A phenylalanine on a loop, with an arginine right beside it, marks the binding site on this target, a YkgJ family cysteine cluster protein from Planctomycetia. The sequence shown may be only one domain of the protein.

Target sequence: MGHPDLEDSTVDHDTIVEDWRRNSKSHDDENYEFLRSLKFRDYGFDPDELAAELHERAFQIVDCTRCANCCKTLQIKITDADAQWIAEHLNMTPDAFAEAYLAMDENGERKFRQQPCPFLGEDDRCQIYGVRPTDCREYPFTDKEGFVFRTKGHANRALTCPAVFWMIEEMRKRSLIRTRRKRKRRT

Starting minibinder, 65 residues: MSLTPAEKRALKYMPVLEAHSAEMDREPHGKTPSTRERGRRLIKERPDLTDEDKEDLEEIMGLRR

A model of the two together, with the target as the first chain:
Amino acid sequence: MGHPDLEDSTVDHDTIVEDWRRNSKSHDDENYEFLRSLKFRDYGFDPDELAAELHERAFQIVDCTRCANCCKTLQIKITDADAQWIAEHLNMTPDAFAEAYLAMDENGERKFRQQPCPFLGEDDRCQIYGVRPTDCREYPFTDKEGFVFRTKGHANRALTCPAVFWMIEEMRKRSLIRTRRKRKRRT
Amino acid sequence: MSLTPAEKRALKYMPVLEAHSAEMDREPHGKTPSTRERGRRLIKERPDLTDEDKEDLEEIMGLRR
């Protein structure tokens, strides 16, 4: 399950969100350089394995229905499959849904035409949570293979998502422990 | 502190690794056939690398079957 080094007895949703609010911007450079270093430094852990473990734990602690910051701040890609799924839920045709809610960006990708997300309710809850777009379901992608190659993406996600900030800080703490314990095996 | 020999080799490859990272940031859903093919192309465009270096890069970038 989790590593003993990763257990923090006082960590909860409010603590993570408060730490993120206070520290995410000031730690941005340090977190970026740590994430970049994962491409060449061996800290004694498999980055994909550790990131997946911390991702799971972060989202057991952080309740996204109490945060909603990604819904407030991100523009996400809406695939044709997403549009069909959401339109069916709303009893609309896909074309009617696209006309009402979507716009093309300059790169040819469809996104919601307004920000914050049109389905973010006044209580900060997603009104279509059960049928949310694929990118919303898979965000922040920190459990996907190839973690070390999404350096800029994950650094930016730490500025947006308290859970991502927390897990990157935990990865960095783990890297410091391994560095201090890194001595010759023969000794 | 100091870098191990393996870390020094990986650091030598950083131009390729960072180019691959830029492509992966555009497609965050993980490794796909498309991202693997673009990664292989990045390696082939480096005639300055030995065959051993290219094998190391393929392993680091997860491009082997």

That phenylalanine is F149. The binder's first helix lies across it and along a second target patch, formed by R36, K39, F40 and R41. Each candidate is made by editing the parent sequence, meaning the best design so far. All structures here are computer models, and the changes in binding are estimates that no experiment has checked.

## E18Q

Binder E18, in the first helix, forms a salt bridge with target R36 and rests against K39. What does E18Q do?

Result: The edit is predicted to weaken binding greatly, and the binder no longer has a reliable placement on the target. Glutamine has nearly the shape of glutamate but no charge, which suggests that the attraction to R36 is what matters.

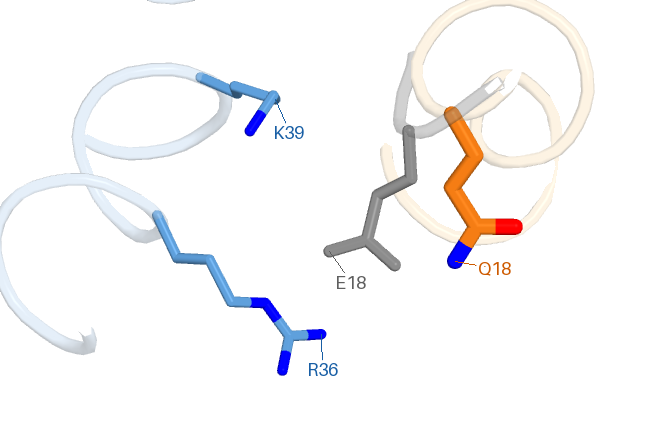
E18Q, with the old side chain in gray, the new one in orange, and target R36 and K39 in blue. These views use one predicted model apiece and draw its polar contacts as dashes; the text goes by what most predictions agree on, which may be fewer bonds.

## M1Q and T35I

Binder M1, at the chain's tip, grazes target R41 and T179, while T35 in the second helix has no lasting target contact. How do M1Q and T35I fare together?

Result: The candidate ranks higher and becomes the parent sequence. Q1 makes a backbone hydrogen bond to target R41, and I35 stays out of the interface. Either the new bond or an effect within the binder could be responsible, since the edits are not tested separately.

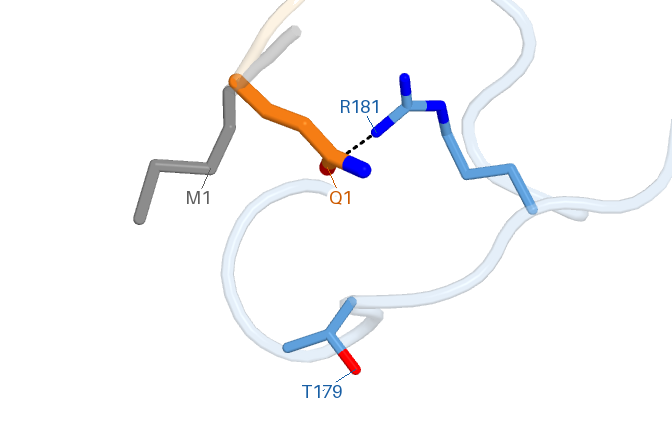
M1Q, shown with target T179 and R181.

## A6E

Binder A6, early in the first helix, sits against R186 in the target's basic tail. What follows from A6E?

Result: The predicted effect is negative, so alanine stays. Although glutamate could in principle pair with arginine, E6 finds no stable partner on the target. A small side chain may simply fit better here.

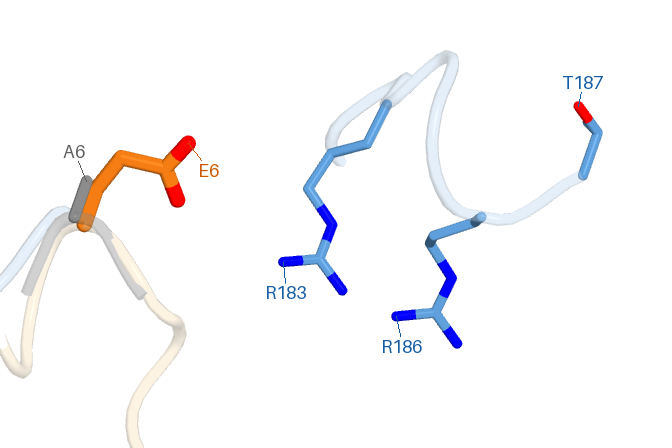
A6E, shown with target R183, R186 and T187.

## A6L and E59R

Binder A6 touches target R186, whereas E59 in the third helix makes no regular target contact. What happens with A6L and E59R?

Result: The pair is predicted to be harmful and is dropped. Neither new side chain engages the target. Leucine loses the R186 contact just as glutamate does, which fits a preference for small size, though E59R may also contribute.

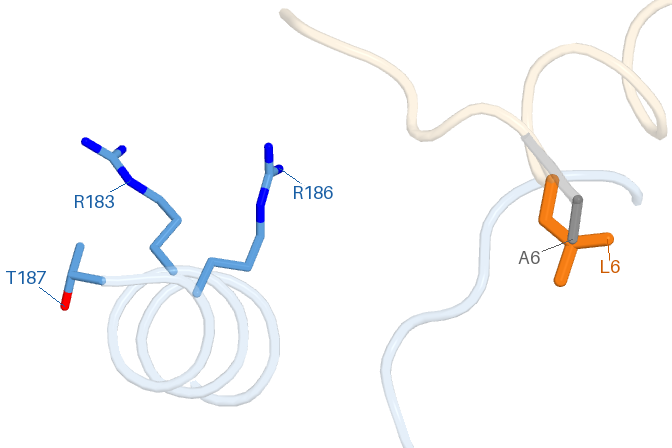
A6L, with target R183, R186 and T187 drawn.

## S2P

Binder S2, in the loop ahead of the first helix, only brushes target R41. Does S2P change anything?

Result: The edit is predicted to be harmless but brings no gain, and serine stays. P2 makes a backbone hydrogen bond to R41, so such a bond near the chain's end seems to be worth little by itself.

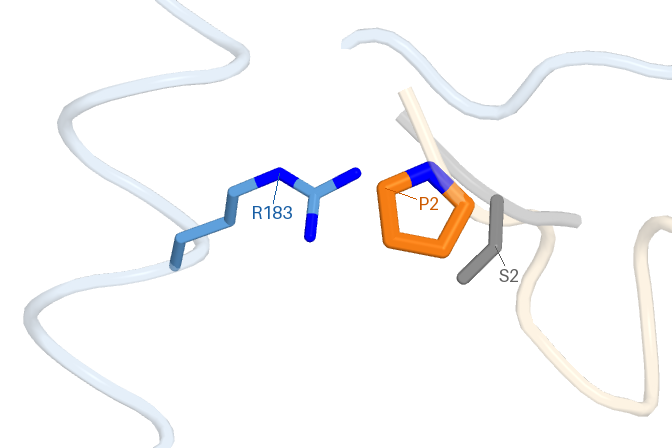
S2P, shown with target R183.

## E18S

The acidic side chain of binder E18 pairs with target R36. How does the short, polar replacement E18S compare?

Result: It ranks far lower, and the model gives no dependable binding position. Serine has neither the reach nor the charge of glutamate. Taken with E18Q, this suggests that polarity alone cannot replace the salt bridge.

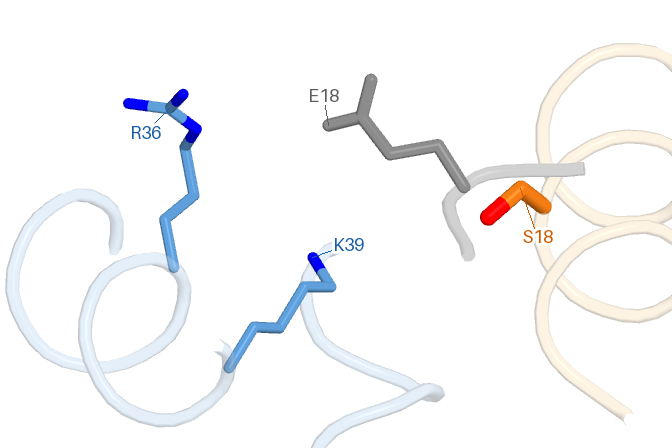
E18S, shown with target R36 and K39.

## A6R and D25N

Binder A6 contacts target R186. At the other end of the first helix, D25 lies against target R150 and hydrogen-bonds to the backbone of G153. What comes of A6R with D25N?

Result: The modelled interface deteriorates sharply. R6 gives up R186 and only skims target D42, while N25 keeps the contacts of aspartate, so contacts alone do not explain a drop this large. Both edits make the binder more positive, which may be costly against a site rich in lysine and arginine.

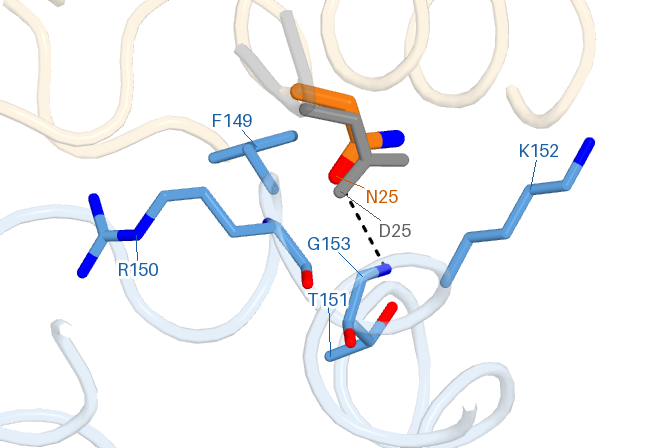
D25N beside the target stretch from F149 to G153.

## E18N and M24K

Binder E18 bridges to target R36, and M24, further along the same helix, lies on G146 and F149. What is the effect of E18N with M24K?

Result: The pair is predicted to be very harmful, leaving no trustworthy bound arrangement. Judging by the earlier edits at position 18, losing the acid could be enough. Putting a charged lysine by the F149 ring may add to the cost.

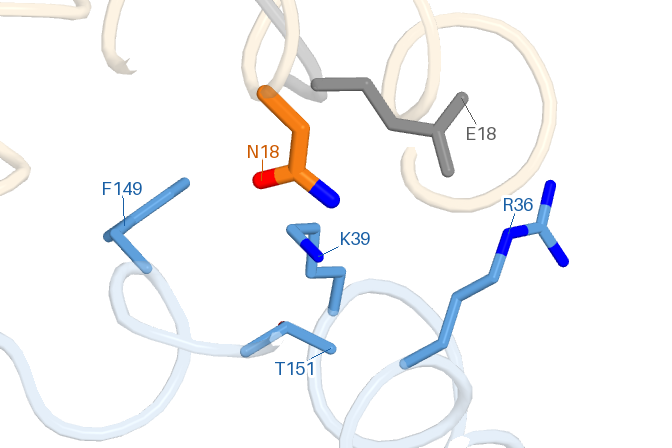
E18N laid onto the parent's pose, with target R36, K39, F149 and T151.

## M24L

Binder M24 meets target G146 and F149 with a flexible, unbranched side chain. How does M24L, which keeps the position hydrophobic, perform?

Result: It is predicted to weaken binding, and methionine is retained. L24 still touches F149 but exchanges G146 for R150. The shorter, branched leucine probably follows the contour of this target loop less well.

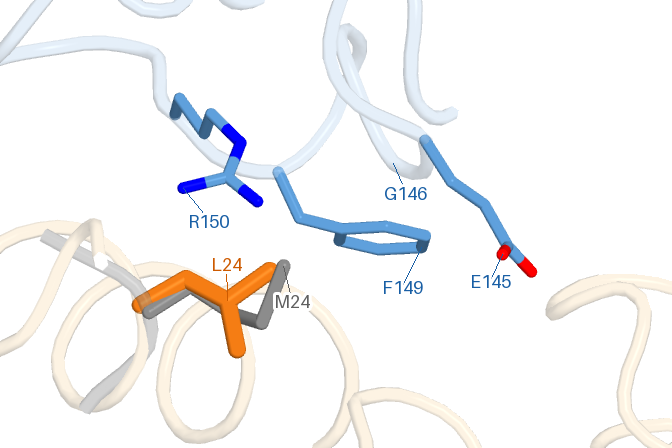
M24L, shown with target E145, G146, F149 and R150.

## K31Y

Binder K31, in the loop after the first helix, makes only glancing contact with target E145, G146 and F149. What does K31Y do there?

Result: The modelled interface improves, and K31Y joins the parent sequence. Y31 settles against E145 and G146, although binder H29 stops packing against target E138. Glycine leaves the target's backbone exposed, and a flat ring plausibly covers that surface better than a mobile lysine.

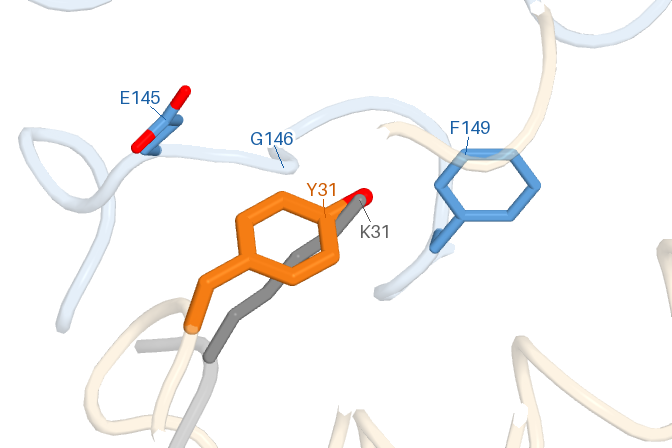
K31Y, shown with target E145, G146 and F149.

## H29Y

In the same binder loop, H29 hydrogen-bonds to target D135 and E138 and leans on F141. How does H29Y turn out?

Result: It is predicted to strengthen binding and is carried forward. Y29 keeps the D135 bond and the F141 contact, and bonds to target K77 in place of E138. Binder Y31 now also rests on target F149. Tyrosine may suit this spot because its ring can stay on F141 while its hydroxyl, both a donor and an acceptor, serves an acid and a lysine.

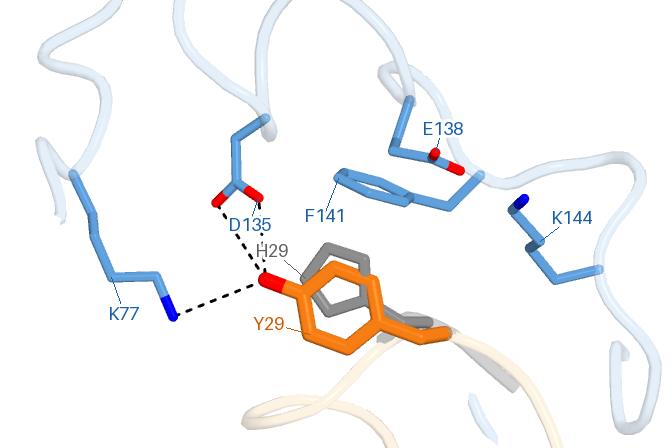
H29Y among target K77, D135, E138, F141 and K144.

## S2W and M24W

Binder S2 has only a faint contact with target R41, and M24 sits on F149. What happens when S2W and M24W put large rings at both positions?

Result: The candidate ranks lower and is set aside. W2 hardly reaches R41. W24 spreads over target G146, F149 and R150, but binder L17 and Y31 lose F149, and D25 loses R150. The bulk at position 24 appears to displace its neighbors, though S2W cannot be ruled out as a cause.

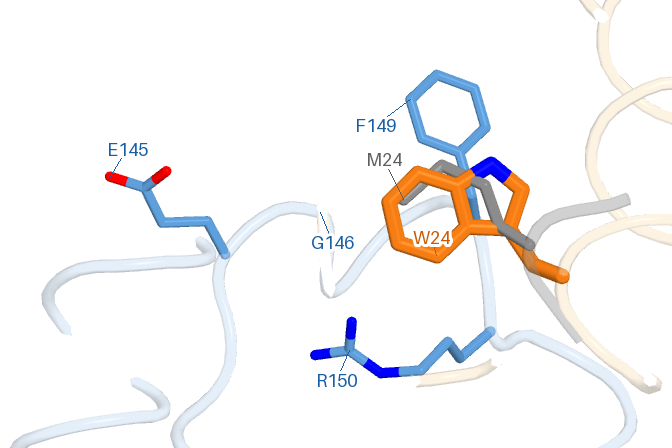
M24W, shown with target E145, G146, F149 and R150.

## L17Q

Binder L17, midway along the first helix, nestles against both target K39 and F149. What is the effect of L17Q?

Result: The predicted effect is strongly negative, and the binder's position on the target becomes uncertain. Leucine probably links the two target patches by covering the lysine's hydrocarbon stem and the phenylalanine ring, a setting ill suited to a polar amide.

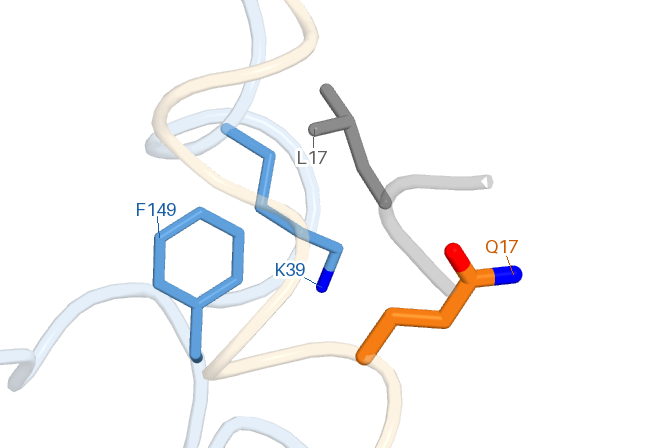
L17Q laid onto the parent's pose, with target K39 and F149.

## E7N and S21E

In the first helix, binder E7 touches target F40, forms a salt bridge with R41 and hydrogen-bonds to the D42 backbone. Binder S21 sits against target F149 and bonds to its backbone. How do E7N and S21E fare?

Result: Together they are predicted to weaken binding severely. N7 has no lasting hold on the target, and binder L3, L11 and M14 lose R41, F40 and R36, respectively. E21 still touches F149 but trades that backbone bond for hydrogen bonds to target T151 and a salt bridge with K39. The start of the helix seems to lose its anchoring, whether through the missing acid, the longer side chain at position 21, or both.

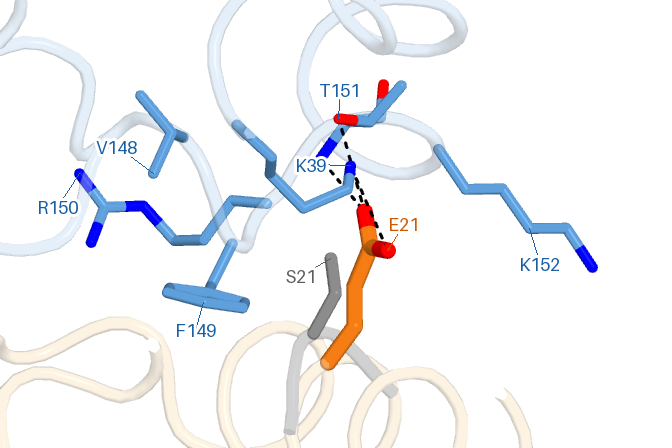
S21E with target K39 and the stretch from V148 to K152.

## E18K and D25S

Binder E18 pairs with target R36, while D25 contacts R150 and K152 and bonds to the G153 backbone. Where does a candidate with E18K and D25S rank?

Result: It ranks much lower, with no convincing placement on the target. K18 would be expected to repel R36, and S25 removes an acid from another basic patch. Since losing E18 alone is already so costly, the share due to D25S is unknown.

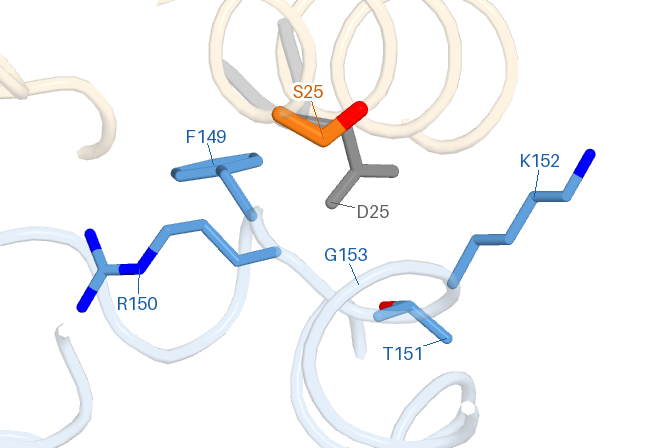
D25S laid onto the parent's pose, with target F149 through G153.

## L17M

Binder L17 offers a nonpolar surface to target K39 and F149. What does L17M make of that position?

Result: The predicted effect is neutral, and leucine stays. M17 keeps both contacts. Binder E18 adds a salt bridge with K39 and binder M61 reaches F149, without a net benefit. Set beside L17Q, this suggests that hydrophobic character matters more here than exact shape.

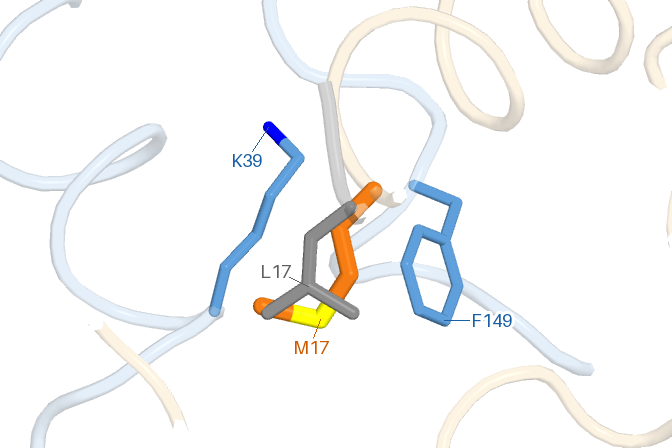
L17M, shown with target K39 and F149.

## Q1E

In the current parent sequence, binder Q1 is only in fleeting contact with target R41. Does the negative charge of Q1E matter?

Result: The candidate ranks about level and is not adopted. E1 makes a backbone hydrogen bond to R41 but no salt bridge. The chain's tip may be too mobile to profit from the charge.

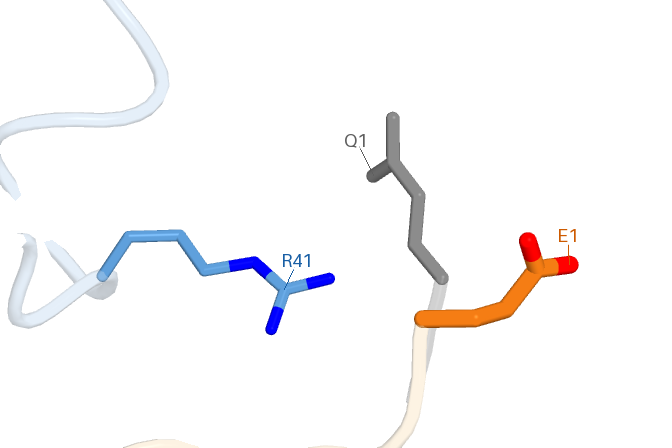
Q1E, shown with target R41.

## The final design

The best design overall is the candidate that introduces H29Y, and it also carries M1Q, K31Y and T35I. It ranks far higher than the start, and its interface is predicted with confidence.

Final sequence: QSLTPAEKRALKYMPVLEAHSAEMDREPYGYTPSIRERGRRLIKERPDLTDEDKEDLEEIMGLRR

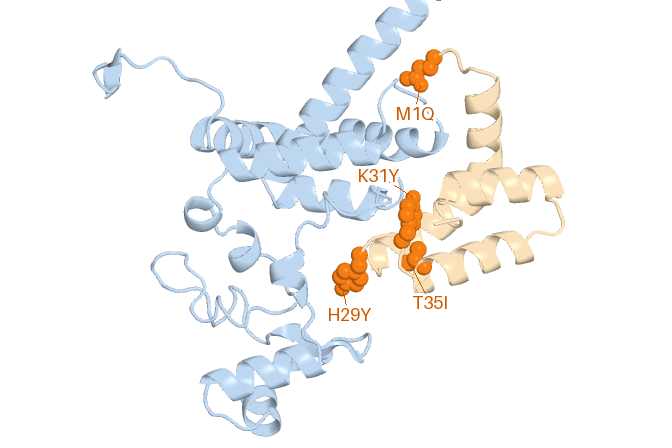
The final complex, with the target in pale blue, the binder in pale orange and the side chains that differ from the start as orange spheres.

## What does this target want from a binder?

The predictions favor a helix with a hydrophobic face and well-placed acids. The clearest preference is for glutamate at binder position 18, opposite target R36. Binder E7, facing R41, and D25, near R150 and K152, also look worth keeping, although each is changed only alongside another edit.

On the hydrophobic face, binder A10, L11 and M14 cover target F40, though no edit tests them. Around target F149, the models favor leucine or methionine at binder position 17 and methionine at 24, with the small S21 bonding to the target's backbone. In the binder loop that follows, each of two tyrosines is predicted to be helpful: Y29 against target K77, D135 and F141, and Y31 against E145, G146 and F149.

The predictions argue against removing the charge at binder position 18, making 17 polar, or putting leucine at 24. They also disfavor larger residues at 6 and lysine or tryptophan at 24, though mostly on the evidence of paired edits. Extra contacts at the binder's N-terminal tip, taken alone, are expected to add little.